How does a binder grip a patch that is mostly hydrophobic but also carries charges? This site on an EthD domain-containing protein mixes leucine, phenylalanine and alanine from helices and strands with lysine, glutamate and polar backbone groups. The binder here is a nanobody, which reaches the site with its three CDR loops.

Target sequence: MTVNATVLYPTEADATFDLDYYLKTHMPLVSKNWSKYGLKSWQVIQYQTAPDGSKPYNIGALLTWESADGLKNALAGEEAATVFGDVPNFSNKSPIFIAGDIVGTS

Starting nanobody: QVQLQESGGGLVQAGGSLRLSCTTSGFTNDWALYSWFRQAPGEEREFVGRIFSLFDATRYADSVKGRFTISRDNAKNTFYLQMNSLKTEDTAVYYCAALVLMYGETYWGQGTQVTVSS

Nothing here is measured: the structures are predictions, and every statement about binding is inferred from them. Numbering runs sequentially along each chain, not by an antibody scheme. Each mutant is made from, and compared with, the template, meaning the best nanobody so far.

## Mutant 1

Q: The binder's Arg50, in CDR2, hydrogen-bonds to the backbone of target Ala76 and Gly77. What does R50D do?

A: It is predicted to diminish binding, and no reliable pose emerges. Aspartate cannot donate those bonds and may be repelled by target Glu78.

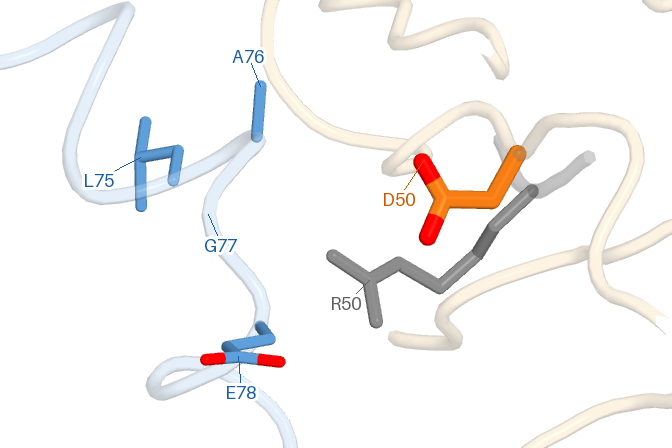
R50D beside target Ala76, Gly77 and Glu78, with the old side chain gray, the new one orange and target residues blue. Dashes in these pictures mark polar contacts in a single prediction; only those that persist from model to model count as bonds in the text.

## Mutant 2

Q: In CDR3, Met102 lies against target Asn92, Lys93 and Ser94. How does M102L fare?

A: Computed binding is essentially unchanged, so the template stays. Leucine keeps target Lys93 and Ser94, suggesting that the Asn92 contact matters little.

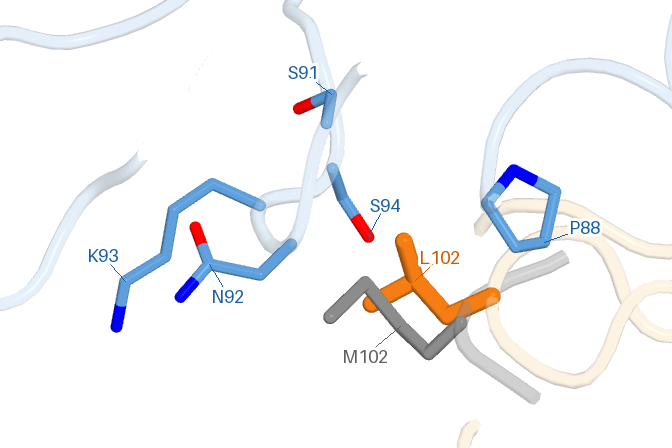
M102L near target Asn92, Lys93 and Ser94.

## Mutant 3

Q: Leu101, also in CDR3, rests on target Phe84. What follows from L101M?

A: Predicted affinity holds level, and the substitution is not kept. Methionine adds target Val87 and Pro95, but its flexibility may offset the extra contact.

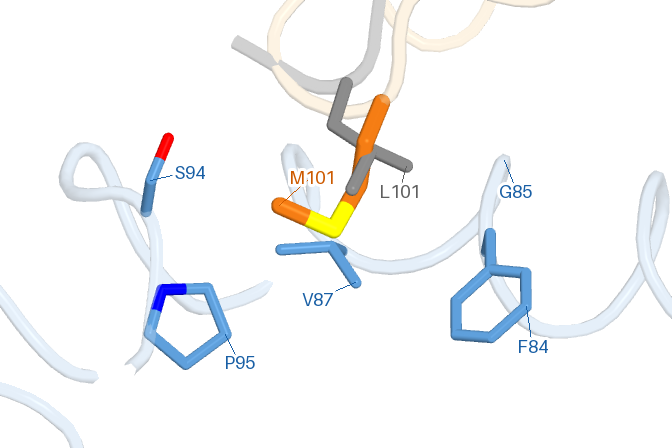
L101M with target Phe84, Val87 and Pro95.

## Mutant 4

Q: Asp30 in CDR1 grazes target Ser94, while Arg59 in CDR2 touches target Ala76 and forms a salt bridge with Glu78. What about D30S+R59Q?

A: Computed binding goes down, leaving the pose uncertain. Losing the salt bridge is a plausible cause, though neither substitution is tested alone.

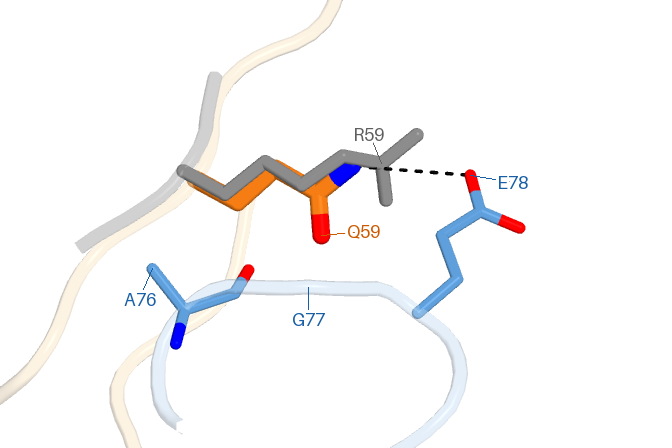
R59Q beside target Ala76 and Glu78.

## Mutant 5

Q: D30L+R50Q replaces Asp30, near target Ser94, and the arginine bonded to target Ala76 and Gly77. Does binding shift?

A: The calculation sees little difference, and the template stands. Gln50 only brushes target Gly77, but binder Arg59 now bonds to the Ala76 backbone and binder Leu54 gains target Leu75 and Phe84, which may compensate.

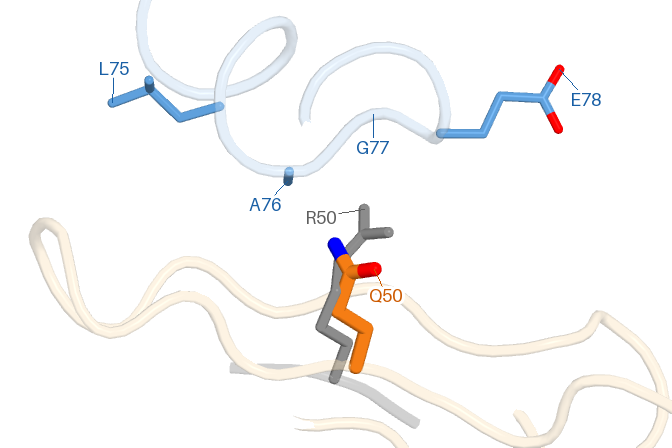
R50Q near target Ala76 and Gly77.

## Mutant 6

Q: D30Y+L101W puts aromatic rings where Asp30 skims target Ser94 and Leu101 meets target Phe84. What happens?

A: The pair is disfavored by the calculation and cannot be placed with confidence. One or both rings may be too bulky.

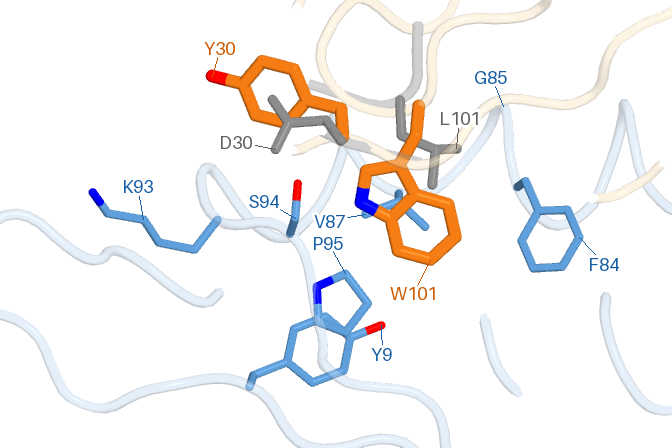
D30Y+L101W with target Phe84, Val87 and Ser94.

## Mutant 7

Q: Trp31 in CDR1 covers target Phe84, Pro95 and Phe97, and Met102 lines target Asn92 to Ser94. How does W31V+M102E compare?

A: Predicted affinity is lower, with no dependable pose. Valine probably covers too little of the hydrophobic patch, although the new charge could also contribute.

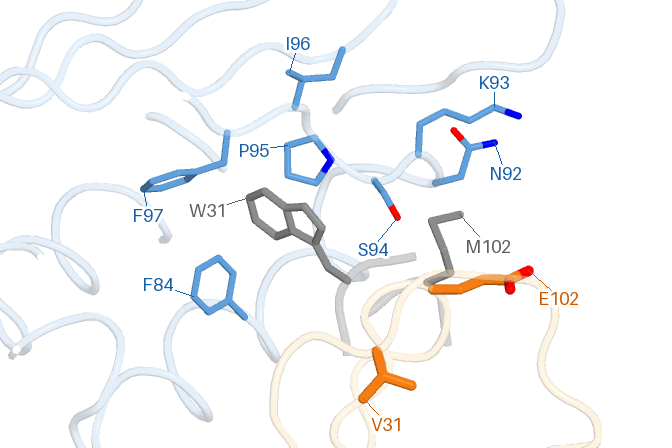
W31V+M102E near target Phe84, Lys93, Pro95 and Phe97.

## Mutant 8

Q: Arg50 bonds to the target backbone, and Ala57 in CDR2 lightly touches target Lys72, Leu75 and Ala76. What is the effect of R50W+A57I?

A: It is predicted to diminish binding, and the complex is poorly defined. Two bulky side chains may crowd the target helix.

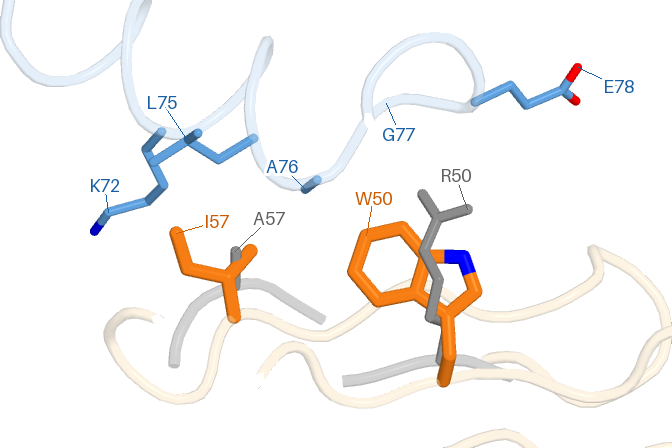
R50W+A57I beside target Lys72, Leu75, Ala76 and Glu78.

## Mutant 9

Q: Trp31 sits on target Phe84, Pro95 and Phe97, and Phe55 in CDR2 on target Leu75, Phe97 and Ala99. What does W31Y+F55L bring?

A: Computed binding goes up, and this becomes the template. Tyr31 lies against target Phe97 and hydrogen-bonds to its backbone, while Leu55 meets target Leu71, Lys72 and Leu75. Tyrosine may help by pairing a ring with a hydroxyl, or leucine by fitting the helix.

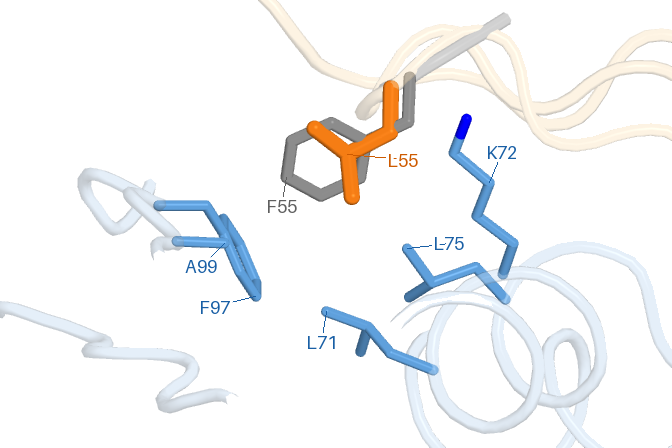
F55L among target Leu71, Lys72, Leu75 and Phe97.

## Mutant 10

Q: Met102 now touches target Val87 and Asn92 to Ser94, while its neighbor Tyr103 has no lasting contact. How does M102L+Y103T do?

A: The calculation favors it, and both substitutions carry forward. Leu102 touches target Lys93, Thr103 grazes target Pro88, and binder Phe52 and Leu54 gain contacts along target Phe97 to Ala99. M102L was neutral on the earlier template, which hints at a role for Y103T without proving it.

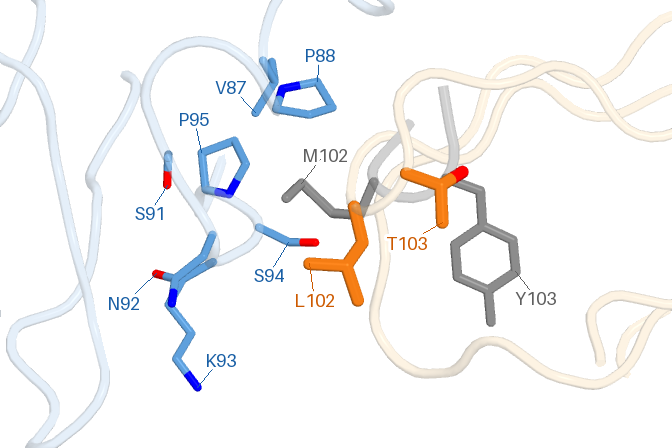
M102L+Y103T near target Val87, Pro88 and Lys93.

## Mutant 11

Q: In CDR2, Phe52 contacts target Leu75, Phe84 and Phe97, and Leu54 contacts target Leu75, Ile98 and Ala99. What comes of F52V+L54A?

A: Predicted affinity is far lower, and no trustworthy pose remains. Shrinking both side chains probably hollows out the hydrophobic center of the interface.

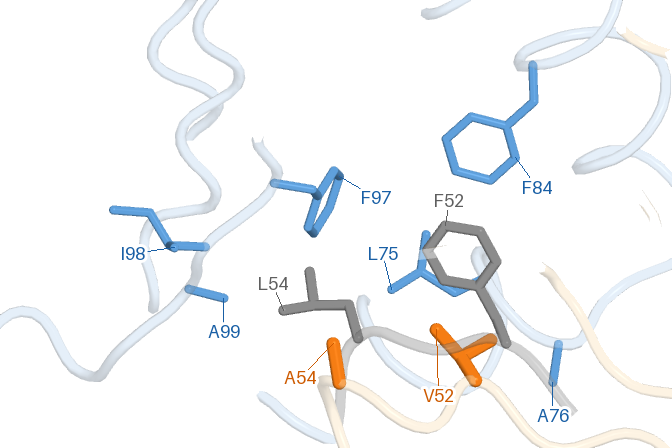
F52V+L54A with target Leu75, Phe84 and Phe97.

## Mutant 12

Q: In CDR3, Leu99 rests on target Ala81, Phe84 and Gly85, whereas Thr106 makes no persistent contact. What about L99K+T106D?

A: This pair is predicted to boost binding and joins the template. Lys99 only skims target Ala81, and Asp106 stays off the target. Elsewhere, binder Tyr31 gains target Phe84 and a bond to the Pro95 backbone, while binder Arg50 trades its bond to target Gly77 for a salt bridge with Glu78. The benefit thus seems indirect.

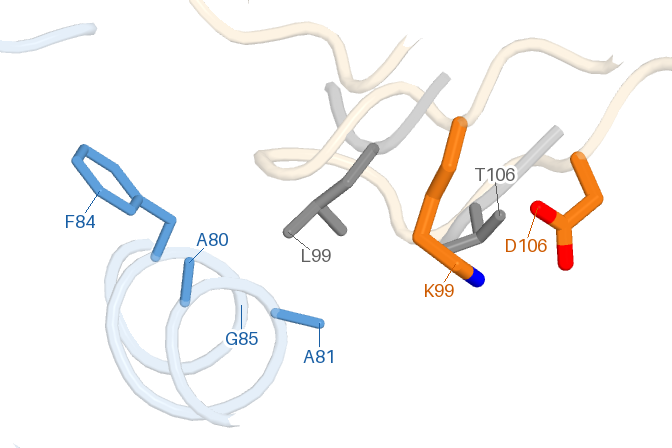
L99K+T106D with target Ala81, Phe84 and Gly85.

## Mutant 13

Q: Thr58 in CDR2 brushes target Ala76, and Leu101 lies on target Ala81 and Phe84. Where does T58I+L101N lead?

A: Computed binding goes down sharply. Ile58 remains peripheral, but Asn101 loses hold of the target, and the salt bridge from binder Arg50 disappears. A polar amide facing a nonpolar surface is the likelier cause, though it is not isolated.

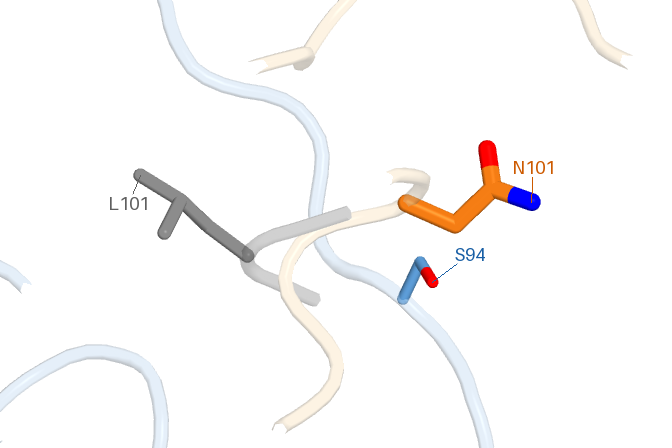
L101N with target Ser94, the old binder superimposed on the new pose.

## Mutant 14

Q: Leu54 now touches target Leu75, Phe84 and Phe97, and Ala57 sits against target Lys72, Leu75 and Ala76. What does L54G+A57T do?

A: It is strongly disfavored by the calculation, which settles on no convincing pose. Glycine removes a hydrophobic side chain and may loosen the loop, while threonine may crowd the helix.

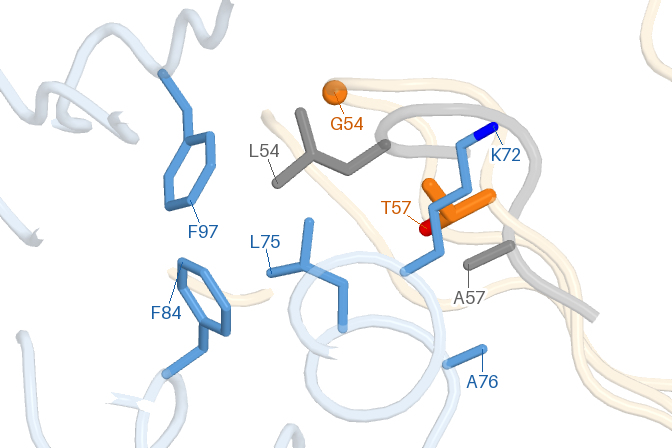
L54G+A57T near target Lys72, Leu75, Phe84 and Phe97.

## Mutant 15

Q: With Leu54 on target Leu75, Phe84 and Phe97, and Arg59 on target Ala76, how does L54V+R59W fare?

A: Predicted affinity is much lower. The shorter Val54 misses target Phe84, and although Trp59 adds target Gly77, binder Arg50 loses its salt bridge. Either loss could matter.

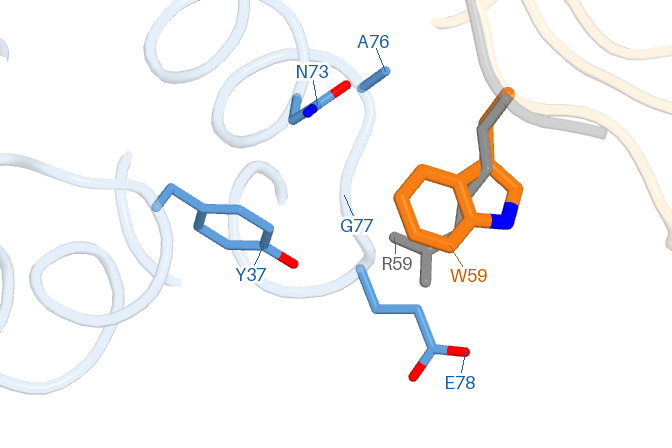
R59W beside target Ala76, Gly77 and Glu78.

## Mutant 16

Q: Val100 in CDR3 has no stable contact with the target. What happens with V100N?

A: Predicted affinity is higher, and the template takes on Asn100. It makes no stable contact either, although binder Leu55 gains target Phe97 and Ala99. The local contacts do not explain this result.

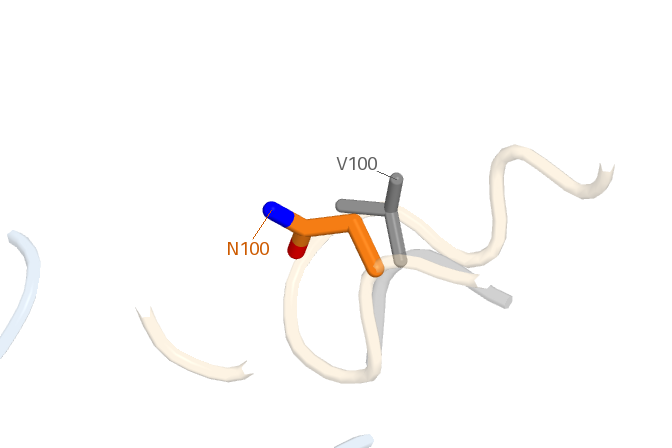
V100N, with no target residue close enough to draw.

## Mutant 17

Q: Phe52 and Leu54 both contact target Leu75 and Phe84, and Leu54 also reaches target Phe97. What is the result of F52L+L54I?

A: It is predicted to diminish binding greatly. Leu52 loses target Phe84, and Ile54 loses target Leu75. Both remain hydrophobic, so shape appears to count as well.

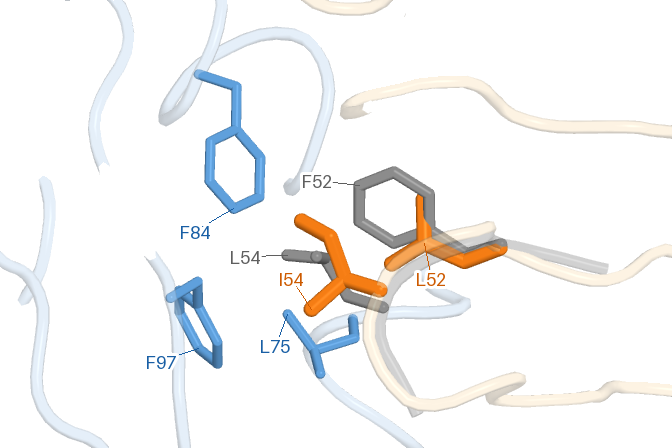
F52L+L54I among target Leu75, Phe84 and Phe97.

## Mutant 18

Q: Leu54 spans target Leu75, Phe84 and Phe97, while Leu102 now meets target Phe84, Val87 and Ser94. How does L54I+L102F compare?

A: Computed binding goes down steeply. Ile54 keeps its partners, but Phe102 leaves target Phe84 and lies on Val87 and Pro88. Binder Leu101 loses its backbone bond to target Gly85, and binder Arg50 its salt bridge. The ring may displace CDR3, though isoleucine could share the blame.

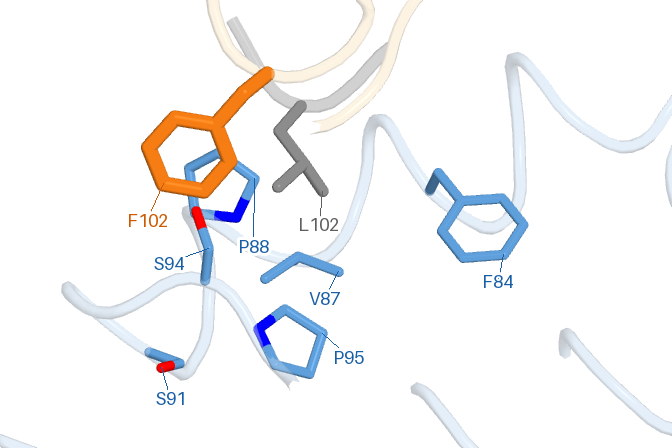
L102F near target Phe84, Val87 and Pro88.

## Mutant 19

Q: Tyr31 covers target Phe84, Pro95 and Phe97 and bonds to the Pro95 backbone. What does Y31V do?

A: The calculation strongly disfavors it. Val31 retains only target Phe84, and binder Leu54 and Leu55 shed contacts too. This single substitution suggests that tyrosine both grips the target and helps seat CDR2.

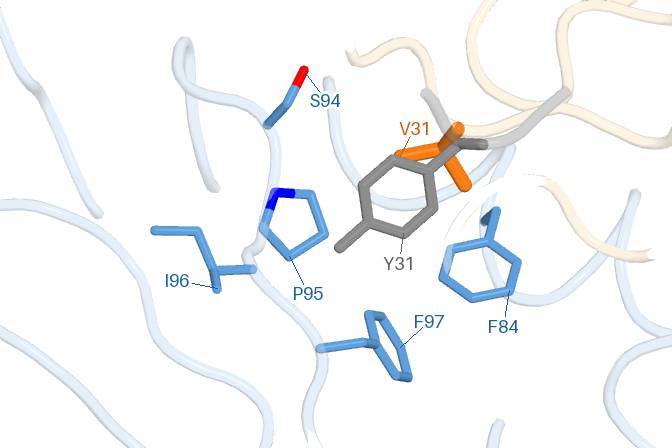
Y31V with target Phe84, Pro95 and Phe97.

## The resulting design

The best design is mutant 16, which carries W31Y+F55L+L99K+V100N+M102L+Y103T+T106D. Its predicted affinity is far higher than that of the start, and its interface is modelled with confidence.

Final sequence: QVQLQESGGGLVQAGGSLRLSCTTSGFTNDYALYSWFRQAPGEEREFVGRIFSLLDATRYADSVKGRFTISRDNAKNTFYLQMNSLKTEDTAVYYCAAKNLLTGEDYWGQGTQVTVSS

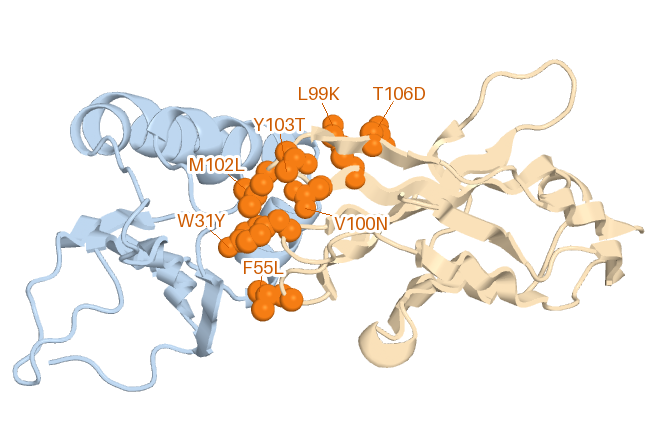
The final complex, with the target pale blue, the binder pale orange and side chains that differ from the start as orange spheres.

The predictions favor a closely fitted hydrophobic cover for target Leu75, Phe84 and Phe97. On the binder, this means an aromatic Phe52, leucines at 54, 55, 101 and 102, and Tyr31, which adds a hydrogen bond to the target backbone. At the rim, they favor keeping a small Ala57 against the helix and Arg50 facing target Glu78. Polar residues at binder positions 99, 100, 103 and 106 appear in favored mutants despite little direct contact, though only Asn100 is tested alone.

The calculations argue against aspartate at binder position 50 and valine at 31. Paired substitutions also warn against shrinking or reshaping Phe52 and Leu54, making Leu101 polar, and placing bulky rings at 50, 59, 101 or 102.